User: The target is APH, a bacterial protein, and the sequence here may be only one domain of it. The binder is a 64-residue minibinder. Both are numbered sequentially from the first residue shown.
Target sequence: MANNLQLVKSEIGISEQLETRYRKWLDNDVLWADFTQFIHGDLYAGHVLASKDGAVSGVIDWSTAHIDDPAIDFAGHVTLFGEESLKTLIIEYEKLGGKVWNKLYEQTLERAAASPLMYGLFALETQNESLIVGAKAQLGVI
Starting binder: SAEEMKKAARQLLLLILARLKAYGFDFDEDDIKKIWKQIVKAAVKYDPGFDEEDFELDDDFKAN

Predicted starting complex, target first:
């Protein structure tokens, strides 16, 4: 993550405010789980599909599925439904037998705030100029 | 290993089910199996050393 932050800073740029937040987050060891999980990697509400009758039609866009920090797949929920709903989601996940840690909530908030950083990394990996311009806007450069 | 990956993949199933509940959707055993098949395909694509047949869903998962 620290190398990735430096890469985005050097190749795209980042506002001082966001850089300070991300460096504080990366240095805060107590937030991070001591385990990883298989994750979707881009699990926002639009990728969780349902039919008009309430039946689930499928989950889409699996291209970023990998082993990583489980908080990544909670972050998309926060953006649309807010922090109180995130608390409820974590409770329901644990009730179903999901593995949690005591800082999952706080780590998820930092993951949601790091979305501009992850977008910048994706833009650089794909070498897509349109995505790089979008990343500059999200990272507060333009 | 296949066992470790299956455990990791089961956690993703549980998260998706929790998110569907949060969205107000009902689901049944067929819906759970459909989602699980999608997870397994993604896991095999991520690490082709696995076989889809190694990921049979067992009795530990229930729709609640």
What does the binding site look like, and how does the binder meet it?

Advisor: The site is largely greasy. Target residues F38, I39, V59, W62 and I67 form one hydrophobic area, and L43, F74, F81, L89, Y93 and L96 line another. Polar and charged groups sit around them, including the target's D53, D73, E92 and K99, and several loops expose backbone that can take part in hydrogen bonds. The binder lays two helices on this surface. Helix 1 makes most of the contacts, through residues such as L12, L15, R19 and Y23. Helix 2 adds Q38, I39, A42, A43 and Y46, mostly around the target's F38 and W62. The loop between the helices reaches the target's A50 and G54. The structures are computer models, and the effects on binding are computational predictions too: each rests on a computed interface score, not an experiment.

User: Take the starting binder as the reference. How would binding to the target shift if it took on L15→P/Y23→V? Both residues are on helix 1. L15 packs against the target's D73, F74 and Y93, and Y23 against its A45, V48 and F81.

Advisor: It would probably weaken, and by a large margin, so the reference stays as it is. The model no longer places either new side chain reliably against the target. A likely reason is the proline, which fits poorly in the middle of a helix and could disturb the whole of helix 1. Because the mutations are made together, the share due to Y23→V is unknown.

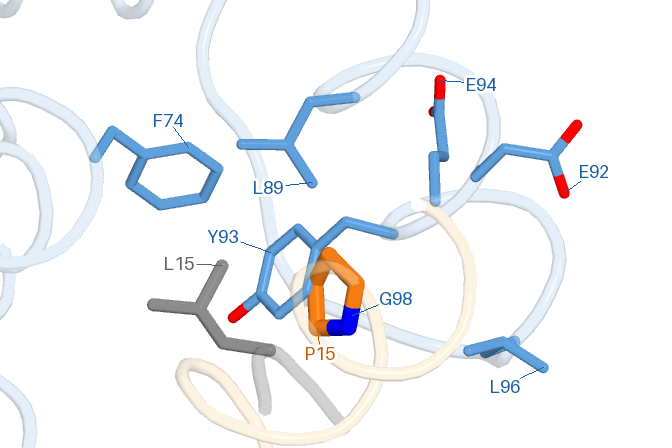
Close-up of L15→P, with the variant laid onto the earlier design's pose; the old side chain is gray, the new one orange, and target residues, including F74, Y93 and L96, are blue. Here and below, any dashes link polar atoms that lie close in one sampled model; some don't hold up in repeat predictions, and the text doesn't count them.

User: Does L12→M/Y23→W improve binding to the target? L12, on helix 1, sits among the target's F38, I39, H40 and W62. Y23 still touches A45, V48 and F81.

Advisor: No, it is predicted to make binding worse, so the reference is unchanged. M12 keeps the same target neighbors as L12, while W23 holds on to A45 and F81 but loses V48. Tryptophan is bulkier than tyrosine and may fit this pocket less well, though the pair doesn't show which mutation does the harm.

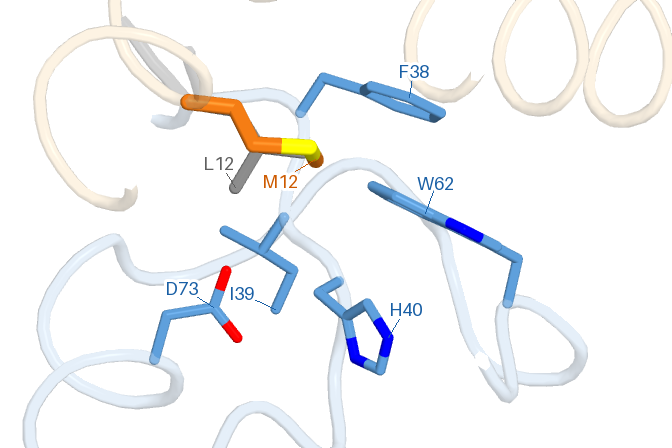
Close-up of L12→M beside the target's F38, I39, H40 and W62.

User: Is F25→L/Q38→L a neutral change as far as binding goes? F25 is in the loop, against the target's A50 and G54. Q38 is on helix 2, where its side chain hydrogen-bonds to the backbone of V59 and packs on V59 and W62.

Advisor: Yes, it is predicted to be about neutral, and the reference stays. L25 keeps G54 but not A50. L38 still packs on V59 and W62 but can't make the hydrogen bond, since leucine's side chain is nonpolar. Elsewhere, R19 gains a hydrogen bond to the target's H77 and loses its packing on L89. The greasy contact that L38 retains may offset the lost polar one.

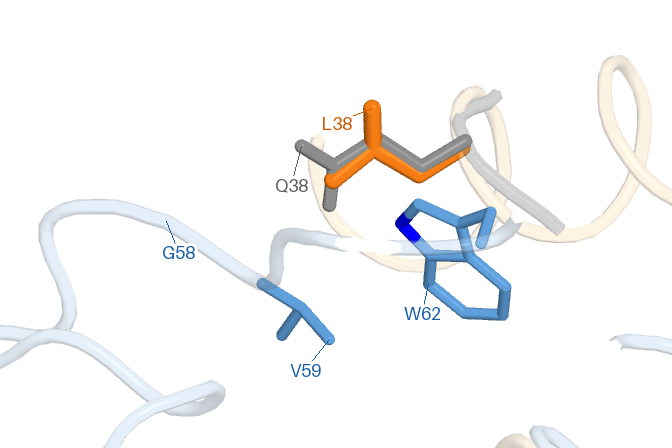
Close-up of Q38→L beside the target's G58, V59 and W62.

User: How would binding to the target shift if the binder took on A8→K? A8 is near the start of helix 1 and touches only the target's Q37.

Advisor: It would probably strengthen, so this design becomes the new reference. K8 still packs on Q37, and its side chain now hydrogen-bonds to both the side chain and the backbone of the target's T36. The mutation stands alone here, so the predicted gain belongs to it. Lysine's long, polar side chain plausibly offers the target's T36 something alanine can't.

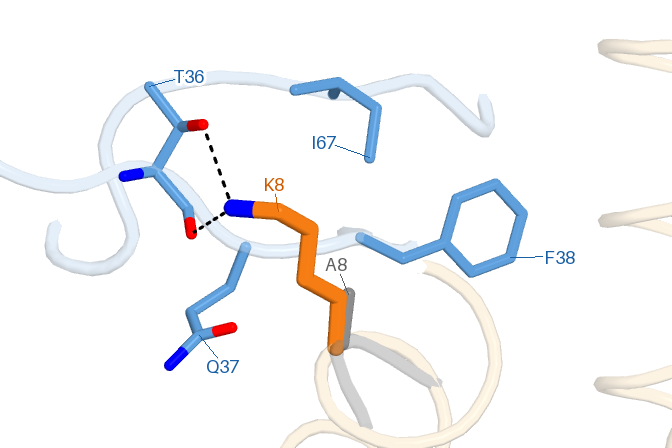
Close-up of A8→K beside the target's T36, Q37, F38 and I67.

User: With K8 in place, does Q38→W/A42→V improve binding to the target? Q38 packs on the target's G58, V59 and W62 and hydrogen-bonds to the backbone of V59. A42, also on helix 2, packs on F38 and W62.

Advisor: No, the prediction is weaker binding, and the reference with K8 is kept. W38 packs on V56, S57, G58 and V59, but it loses W62 and the hydrogen bond. V42 keeps F38 and W62. Away from the mutations, Q11 loses its hydrogen bond to the backbone of G97. The added bulk on helix 2 may be hard to accommodate, but the contacts don't say which mutation matters more.

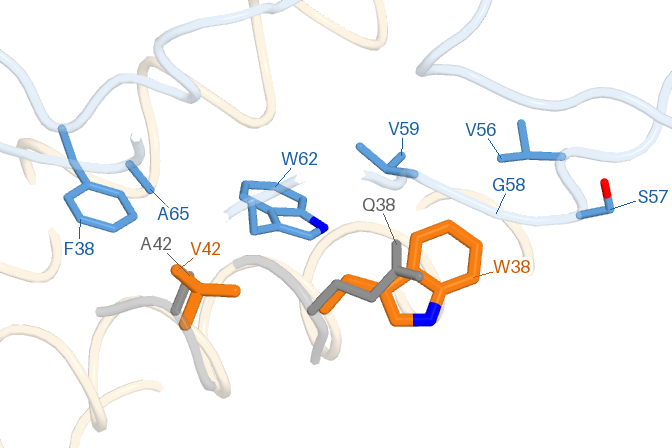
Close-up of Q38→W/A42→V beside the target's F38, V56, V59 and W62.

User: Is F27→Y/D31→K a neutral change as far as binding goes? F27, in the loop, and D31, at the start of helix 2, each make only slight contact with the target's V56.

Advisor: Yes, roughly neutral by prediction, so nothing is carried forward. K31 packs on V56, and its side chain hydrogen-bonds to that residue's backbone. Y27 makes only a faint contact, now with L96. Meanwhile R19 loses its hydrogen bond to the backbone of D73, and Y23 loses V48. The new contact at position 31 may simply be balanced by those losses.

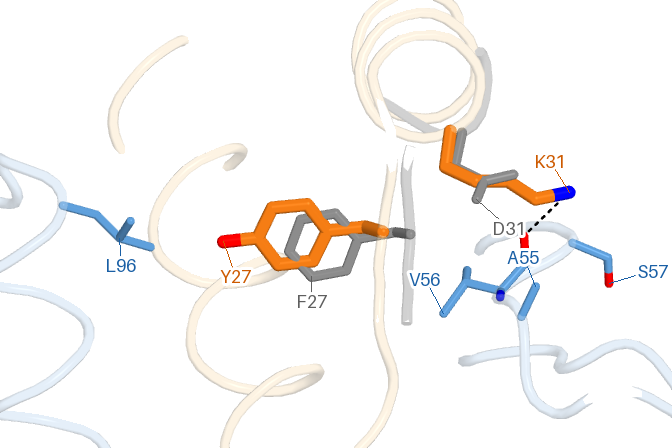
Close-up of F27→Y/D31→K beside the target's A55, V56, S57 and L96.

User: How would binding to the target shift if the binder took on L14→I? L14 is on helix 1 and packs on the target's Y93, L96 and G97.

Advisor: It would probably not shift, and L14 stays in the reference. I14 keeps those neighbors and adds G98, while I16 picks up W62. Leucine and isoleucine are similar in size and equally greasy, which probably explains why the model sees little difference.

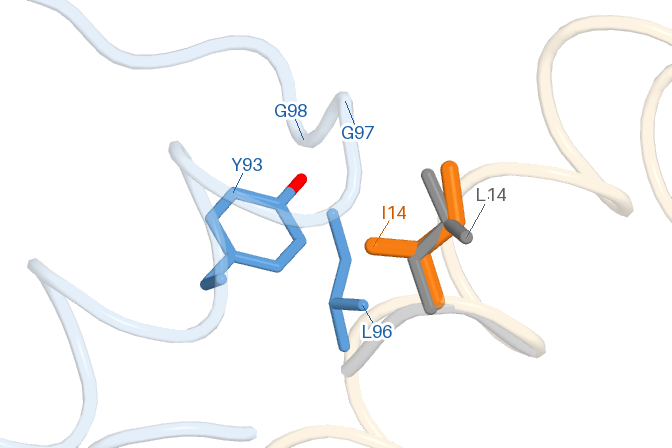
Close-up of L14→I beside the target's Y93, L96, G97 and G98.

User: Does A63→K improve binding to the target? A63 is in the tail at the end of the binder and has no steady contact with the target.

Advisor: No, it's predicted to be roughly neutral, and the reference is unchanged. K63 finds no steady contact either. The one other difference is I16 packing on W62, well away from the mutation. A side chain that doesn't settle on the target would be expected to matter little.

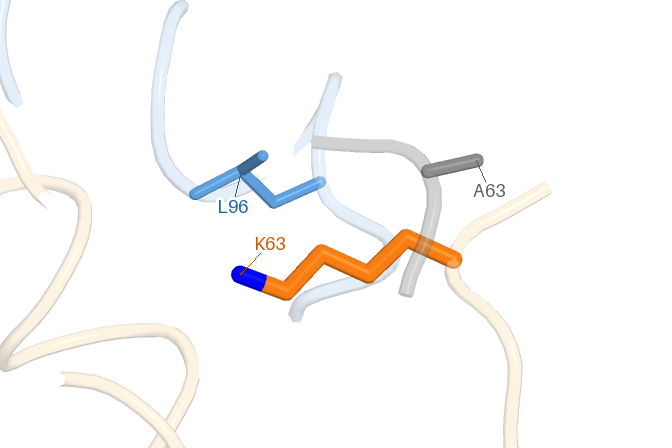
Close-up of A63→K, with the old binder laid onto the new pose and the target's L96 shown.

User: Is F25→L/D26→K a neutral change as far as binding goes? F25 packs on the target's A50 and G54. D26, next to it in the loop, only brushes G54, A55 and V56.

Advisor: No, it's predicted to be beneficial, and this design becomes the reference. L25 keeps both A50 and G54. K26 packs on A55, and its backbone now hydrogen-bonds with the backbones of G54 and V56. I16 trades V59 for W62. One plausible factor is that the mutation removes a negative charge close to the target's acidic D53. The pair is not separated, so neither mutation can claim the gain, although F25→L was also part of a design predicted to be neutral.

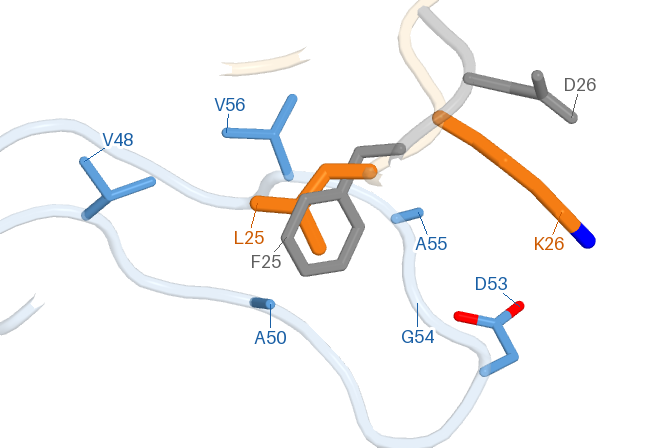
Close-up of F25→L/D26→K beside the target's A50, D53, G54, A55 and V56.

User: From this new reference, how would binding to the target shift if the binder took on A43→G? A43 is on helix 2 and packs on the target's F38.

Advisor: It would probably not shift, so A43 stays. G43 has only a slight contact with F38. Alanine's side chain is a single methyl group, so there is little to lose, and other binder residues still cover F38.

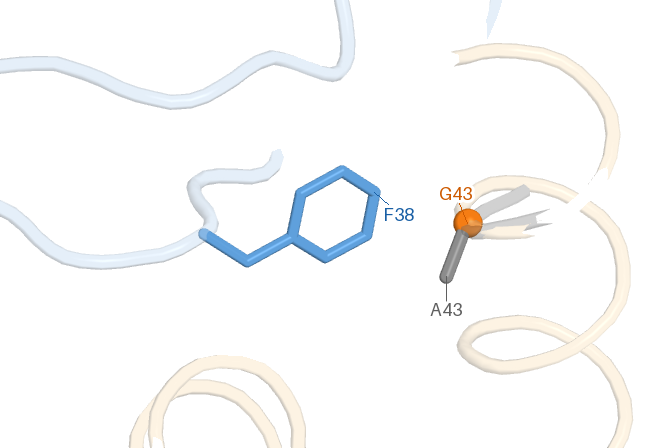
Close-up of A43→G beside the target's F38.

User: Does K26→L improve binding to the target? K26 packs on the target's A55, and its backbone hydrogen-bonds with the backbones of G54 and V56.

Advisor: No, it's roughly neutral by prediction, and K26 is kept. L26 loses the packing on A55 but keeps the backbone hydrogen bonds, which don't depend on the side chain in the same way. That suggests lysine's positive charge isn't essential here. It also fits the idea that being rid of the aspartate matters more than having a lysine.

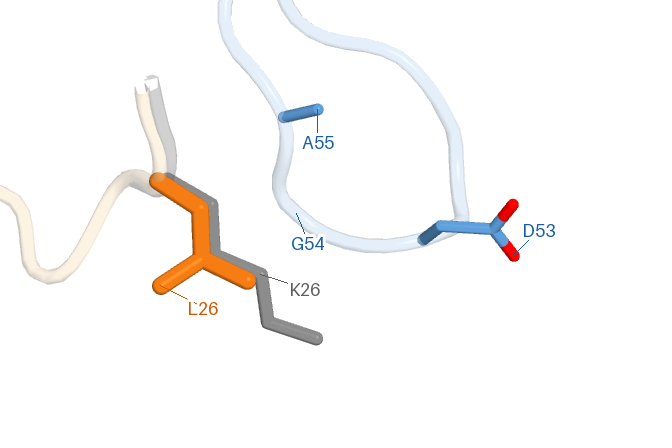
Close-up of K26→L beside the target's D53, G54 and A55.

User: Is Q38→Y/I39→L a neutral change as far as binding goes? Q38 hydrogen-bonds to the backbone of V59 and packs on W62. I39, its neighbor on helix 2, packs on the target's F38 and W62.

Advisor: Yes, about neutral by prediction, and the reference stands. Y38 keeps only a light touch on W62 and loses the hydrogen bond, while L39 still packs on F38 and W62. Swapping one greasy side chain for another of the same size at position 39 probably costs little. The hydrogen bond from Q38 again looks dispensable, at least in this combination.

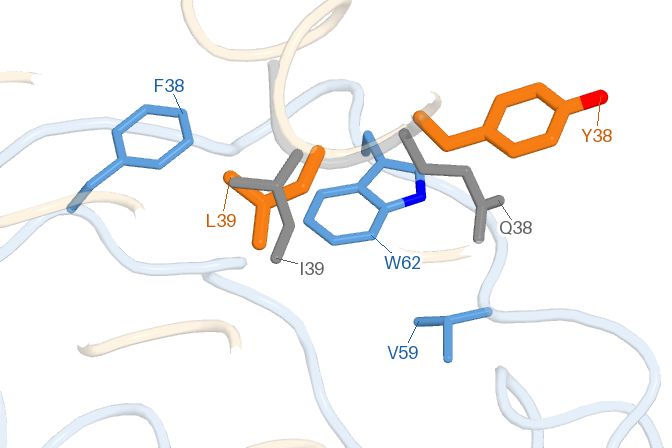
Close-up of Q38→Y/I39→L beside the target's F38, V59 and W62.

User: How would binding to the target shift if the binder took on L14→F/L20→P? L14 packs on the target's Y93, L96 and G97. L20, further along helix 1, packs on V56.

Advisor: It would probably weaken, so the reference doesn't change. F14 keeps its neighbors and adds G98, and P20 still reaches V56. Other contacts rearrange: R19 loses its hydrogen bond to the backbone of D73, and Y23 loses A45. The likelier culprit is proline within a helix, but no variant tests F14 alone.

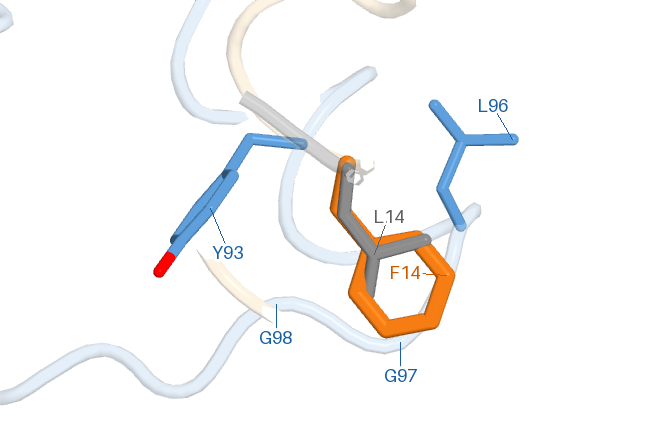
Close-up of L14→F beside the target's Y93, L96, G97 and G98.

User: Does K8→S/A22→E improve binding to the target? K8 hydrogen-bonds to T36, both side chain and backbone, and packs on Q37, F38 and I67. A22, on helix 1, barely meets the target's H77.

Advisor: No, it's predicted to be roughly neutral, and the reference is retained. S8 gives up the lysine's contacts for a hydrogen bond from its side chain to the backbone of F38. E22 packs on H77, T88 and L89. The new contacts at position 22 may offset what the shorter serine gives up, but the paired result can't confirm that.

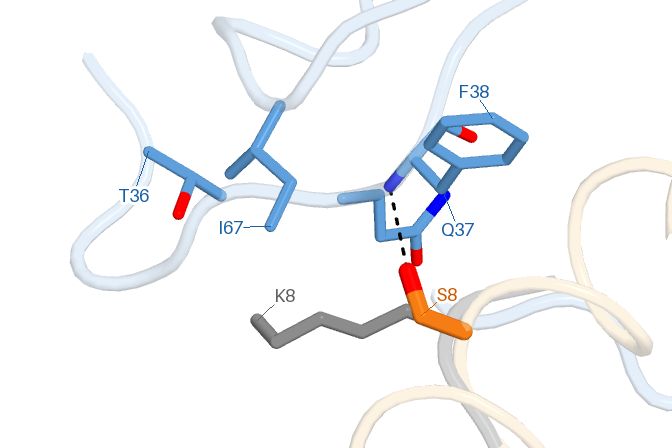
Close-up of K8→S beside the target's T36, Q37, F38 and I67.

User: Is A18→L/A42→K a neutral change as far as binding goes? A18, on helix 1, packs on the target's E92 and Y93. A42 packs on F38 and W62.

Advisor: No, it's predicted to be detrimental, so both alanines stay. Locally the contacts grow. L18 adds L89 and L96, while K42 adds A65 and a side-chain hydrogen bond to the backbone of W62. Elsewhere, M5 loses F38, K8 loses its bond to the side chain of T36, and Q11 loses K99. The larger side chains may gain ground locally at the expense of the rest of helix 1, and the pair leaves their shares unclear.

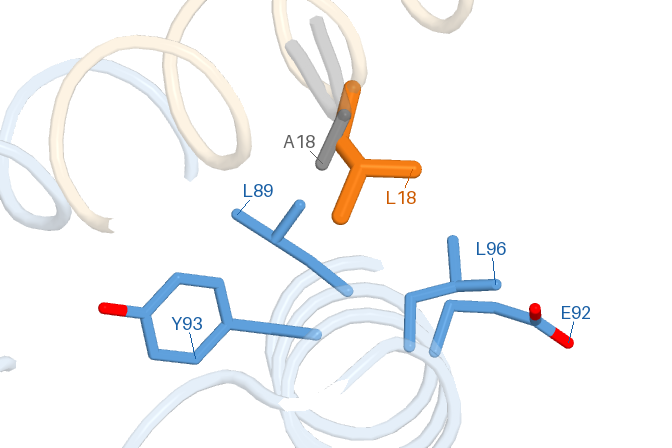
Close-up of A18→L beside the target's L89, E92, Y93 and L96.

User: How would binding to the target shift if the binder took on Q38→M/A43→M? Q38 still hydrogen-bonds to the backbone of V59 and packs on W62, and A43 packs on F38.

Advisor: It would probably weaken, and the reference is kept. M38 packs on V59 and W62 without the hydrogen bond, and M43 stays on F38. M5 loses F38, Q11 loses its bond to the backbone of G97, and I16 loses W62. Methionine is much larger than alanine, so crowding at position 43 is possible, but the two mutations aren't separated.

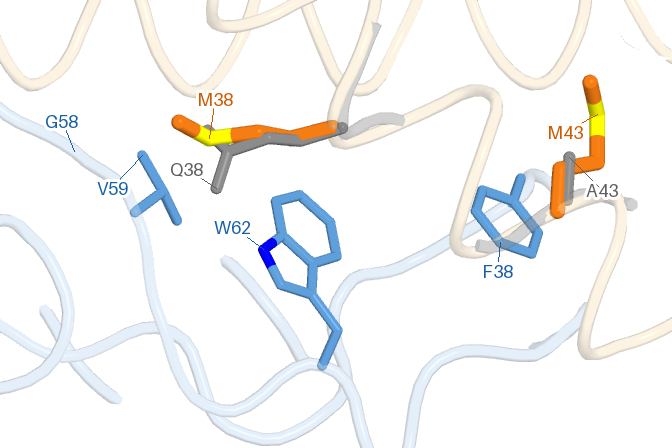
Close-up of Q38→M/A43→M beside the target's F38, G58, V59 and W62.

User: Does I39→T improve binding to the target? I39 packs on the target's F38 and W62.

Advisor: No, it's roughly neutral by prediction, and I39 remains. T39 still packs on both residues, even though threonine is smaller and more polar. L20 also gains V48, and K34 gains a hydrogen bond to the backbone of S57. Retained packing may be enough to hold the prediction level.

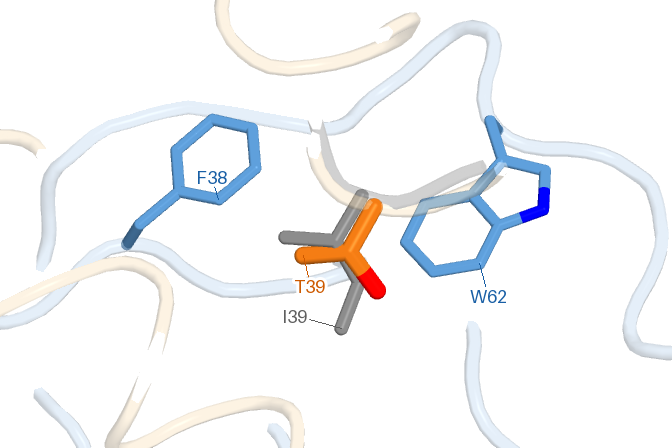
Close-up of I39→T beside the target's F38 and W62.

User: Is R19→L/A22→L a neutral change as far as binding goes? R19, in the middle of helix 1, packs on the target's L43, H77 and L89, and its side chain hydrogen-bonds to the backbones of L43 and D73. A22 only grazes H77.

Advisor: No, it's predicted to be beneficial, and this design becomes the reference. L19 gives up the hydrogen bonds but keeps the packing on L43, H77 and L89. L22 now packs on T88, L89 and E92. L15 and I16 both gain L43, and Y23 gains a hydrogen bond to the backbone of A45, while Q11 loses its bond to the backbone of G97. Greasy leucines plausibly suit the target's L43 and L89, though the gain can't be divided between them.

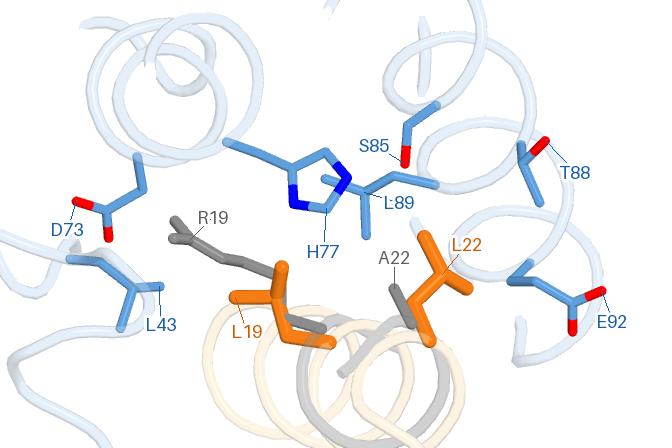
Close-up of R19→L/A22→L beside the target's L43, H77, T88, L89 and E92.

User: How would binding to the target shift if the binder took on A9→L? A9 is on helix 1 and barely meets the target's F38.

Advisor: It would probably not shift, so the reference keeps A9. L9 packs on F38, and Q11 regains its hydrogen bond to the backbone of G97. In exchange, M5 loses F38 and K8 loses I67. The extra greasy contact seems to replace existing ones more than add to them.

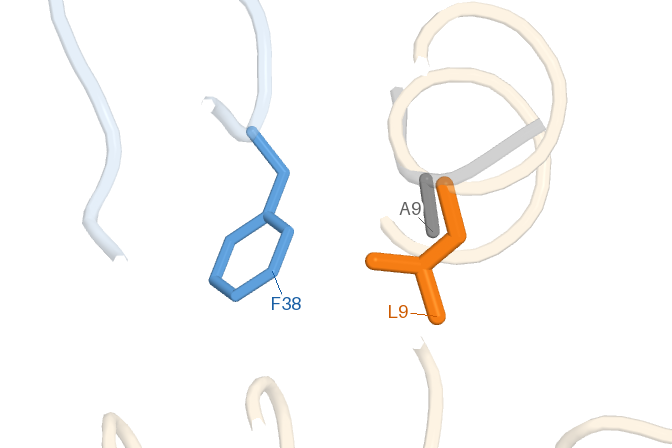
Close-up of A9→L beside the target's F38.

User: Which design stands as the best, and how does it differ from the start?

Advisor: It is the design that took on R19→L/A22→L, which also carries A8→K and F25→L/D26→K. It is predicted to bind far better than the starting binder, and its modelled interface is a confident one. Whether it binds in reality is unknown.
Best design: SAEEMKKKARQLLLLILALLKLYGLKFDEDDIKKIWKQIVKAAVKYDPGFDEEDFELDDDFKAN

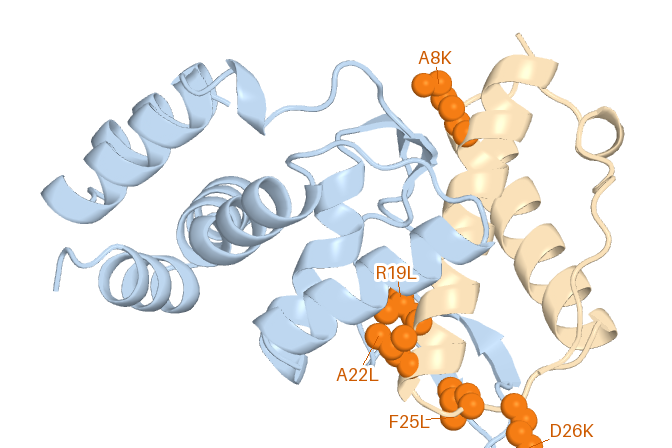
The whole final complex, with the target in pale blue, the binder in pale orange, and the side chains that differ from the start as orange spheres.

User: What, then, does this target want from a binder?

Advisor: The predictions favor an intact, mostly greasy helix 1. L12 covers the target's F38, I39, H40 and W62, L14 meets Y93 and L96, and L15 reaches L43, F74, L89 and Y93. Position 14 accepts isoleucine as well as leucine. Leucines at 19 and 22 suit the area around L43 and L89, though they are supported only as a pair. Proline is best avoided in this helix, since both designs containing it are predicted to be worse, one of them by far.

At the edge, a long polar side chain at position 8 helps by reaching T36. Lysine there is the clearest single gain, although serine looks about neutral against it when paired with glutamate at 22. In the loop, leucine at 25 with lysine at 26 is favored over the original pair. Leucine also serves at 26, so leaving out the negative charge near D53 may be what counts.

On helix 2, position 39 needs only a side chain that still packs on F38 and W62, as isoleucine, leucine and threonine all do. Position 38 is less settled: leucine and tyrosine appear in neutral designs, tryptophan and methionine in worse ones, always with a partner mutation. Small residues look safest at 42 and 43, where glycine is tolerated at 43 and larger side chains appear only in designs predicted to be worse. Y23, on helix 1, is also best kept, with the caution that its replacements were never tested alone.

The broader lesson is that a new contact isn't automatically a gain. Leucine at 9 and the pair of leucine at 18 with lysine at 42 all add local contacts, yet other contacts disappear and the predicted binding doesn't improve.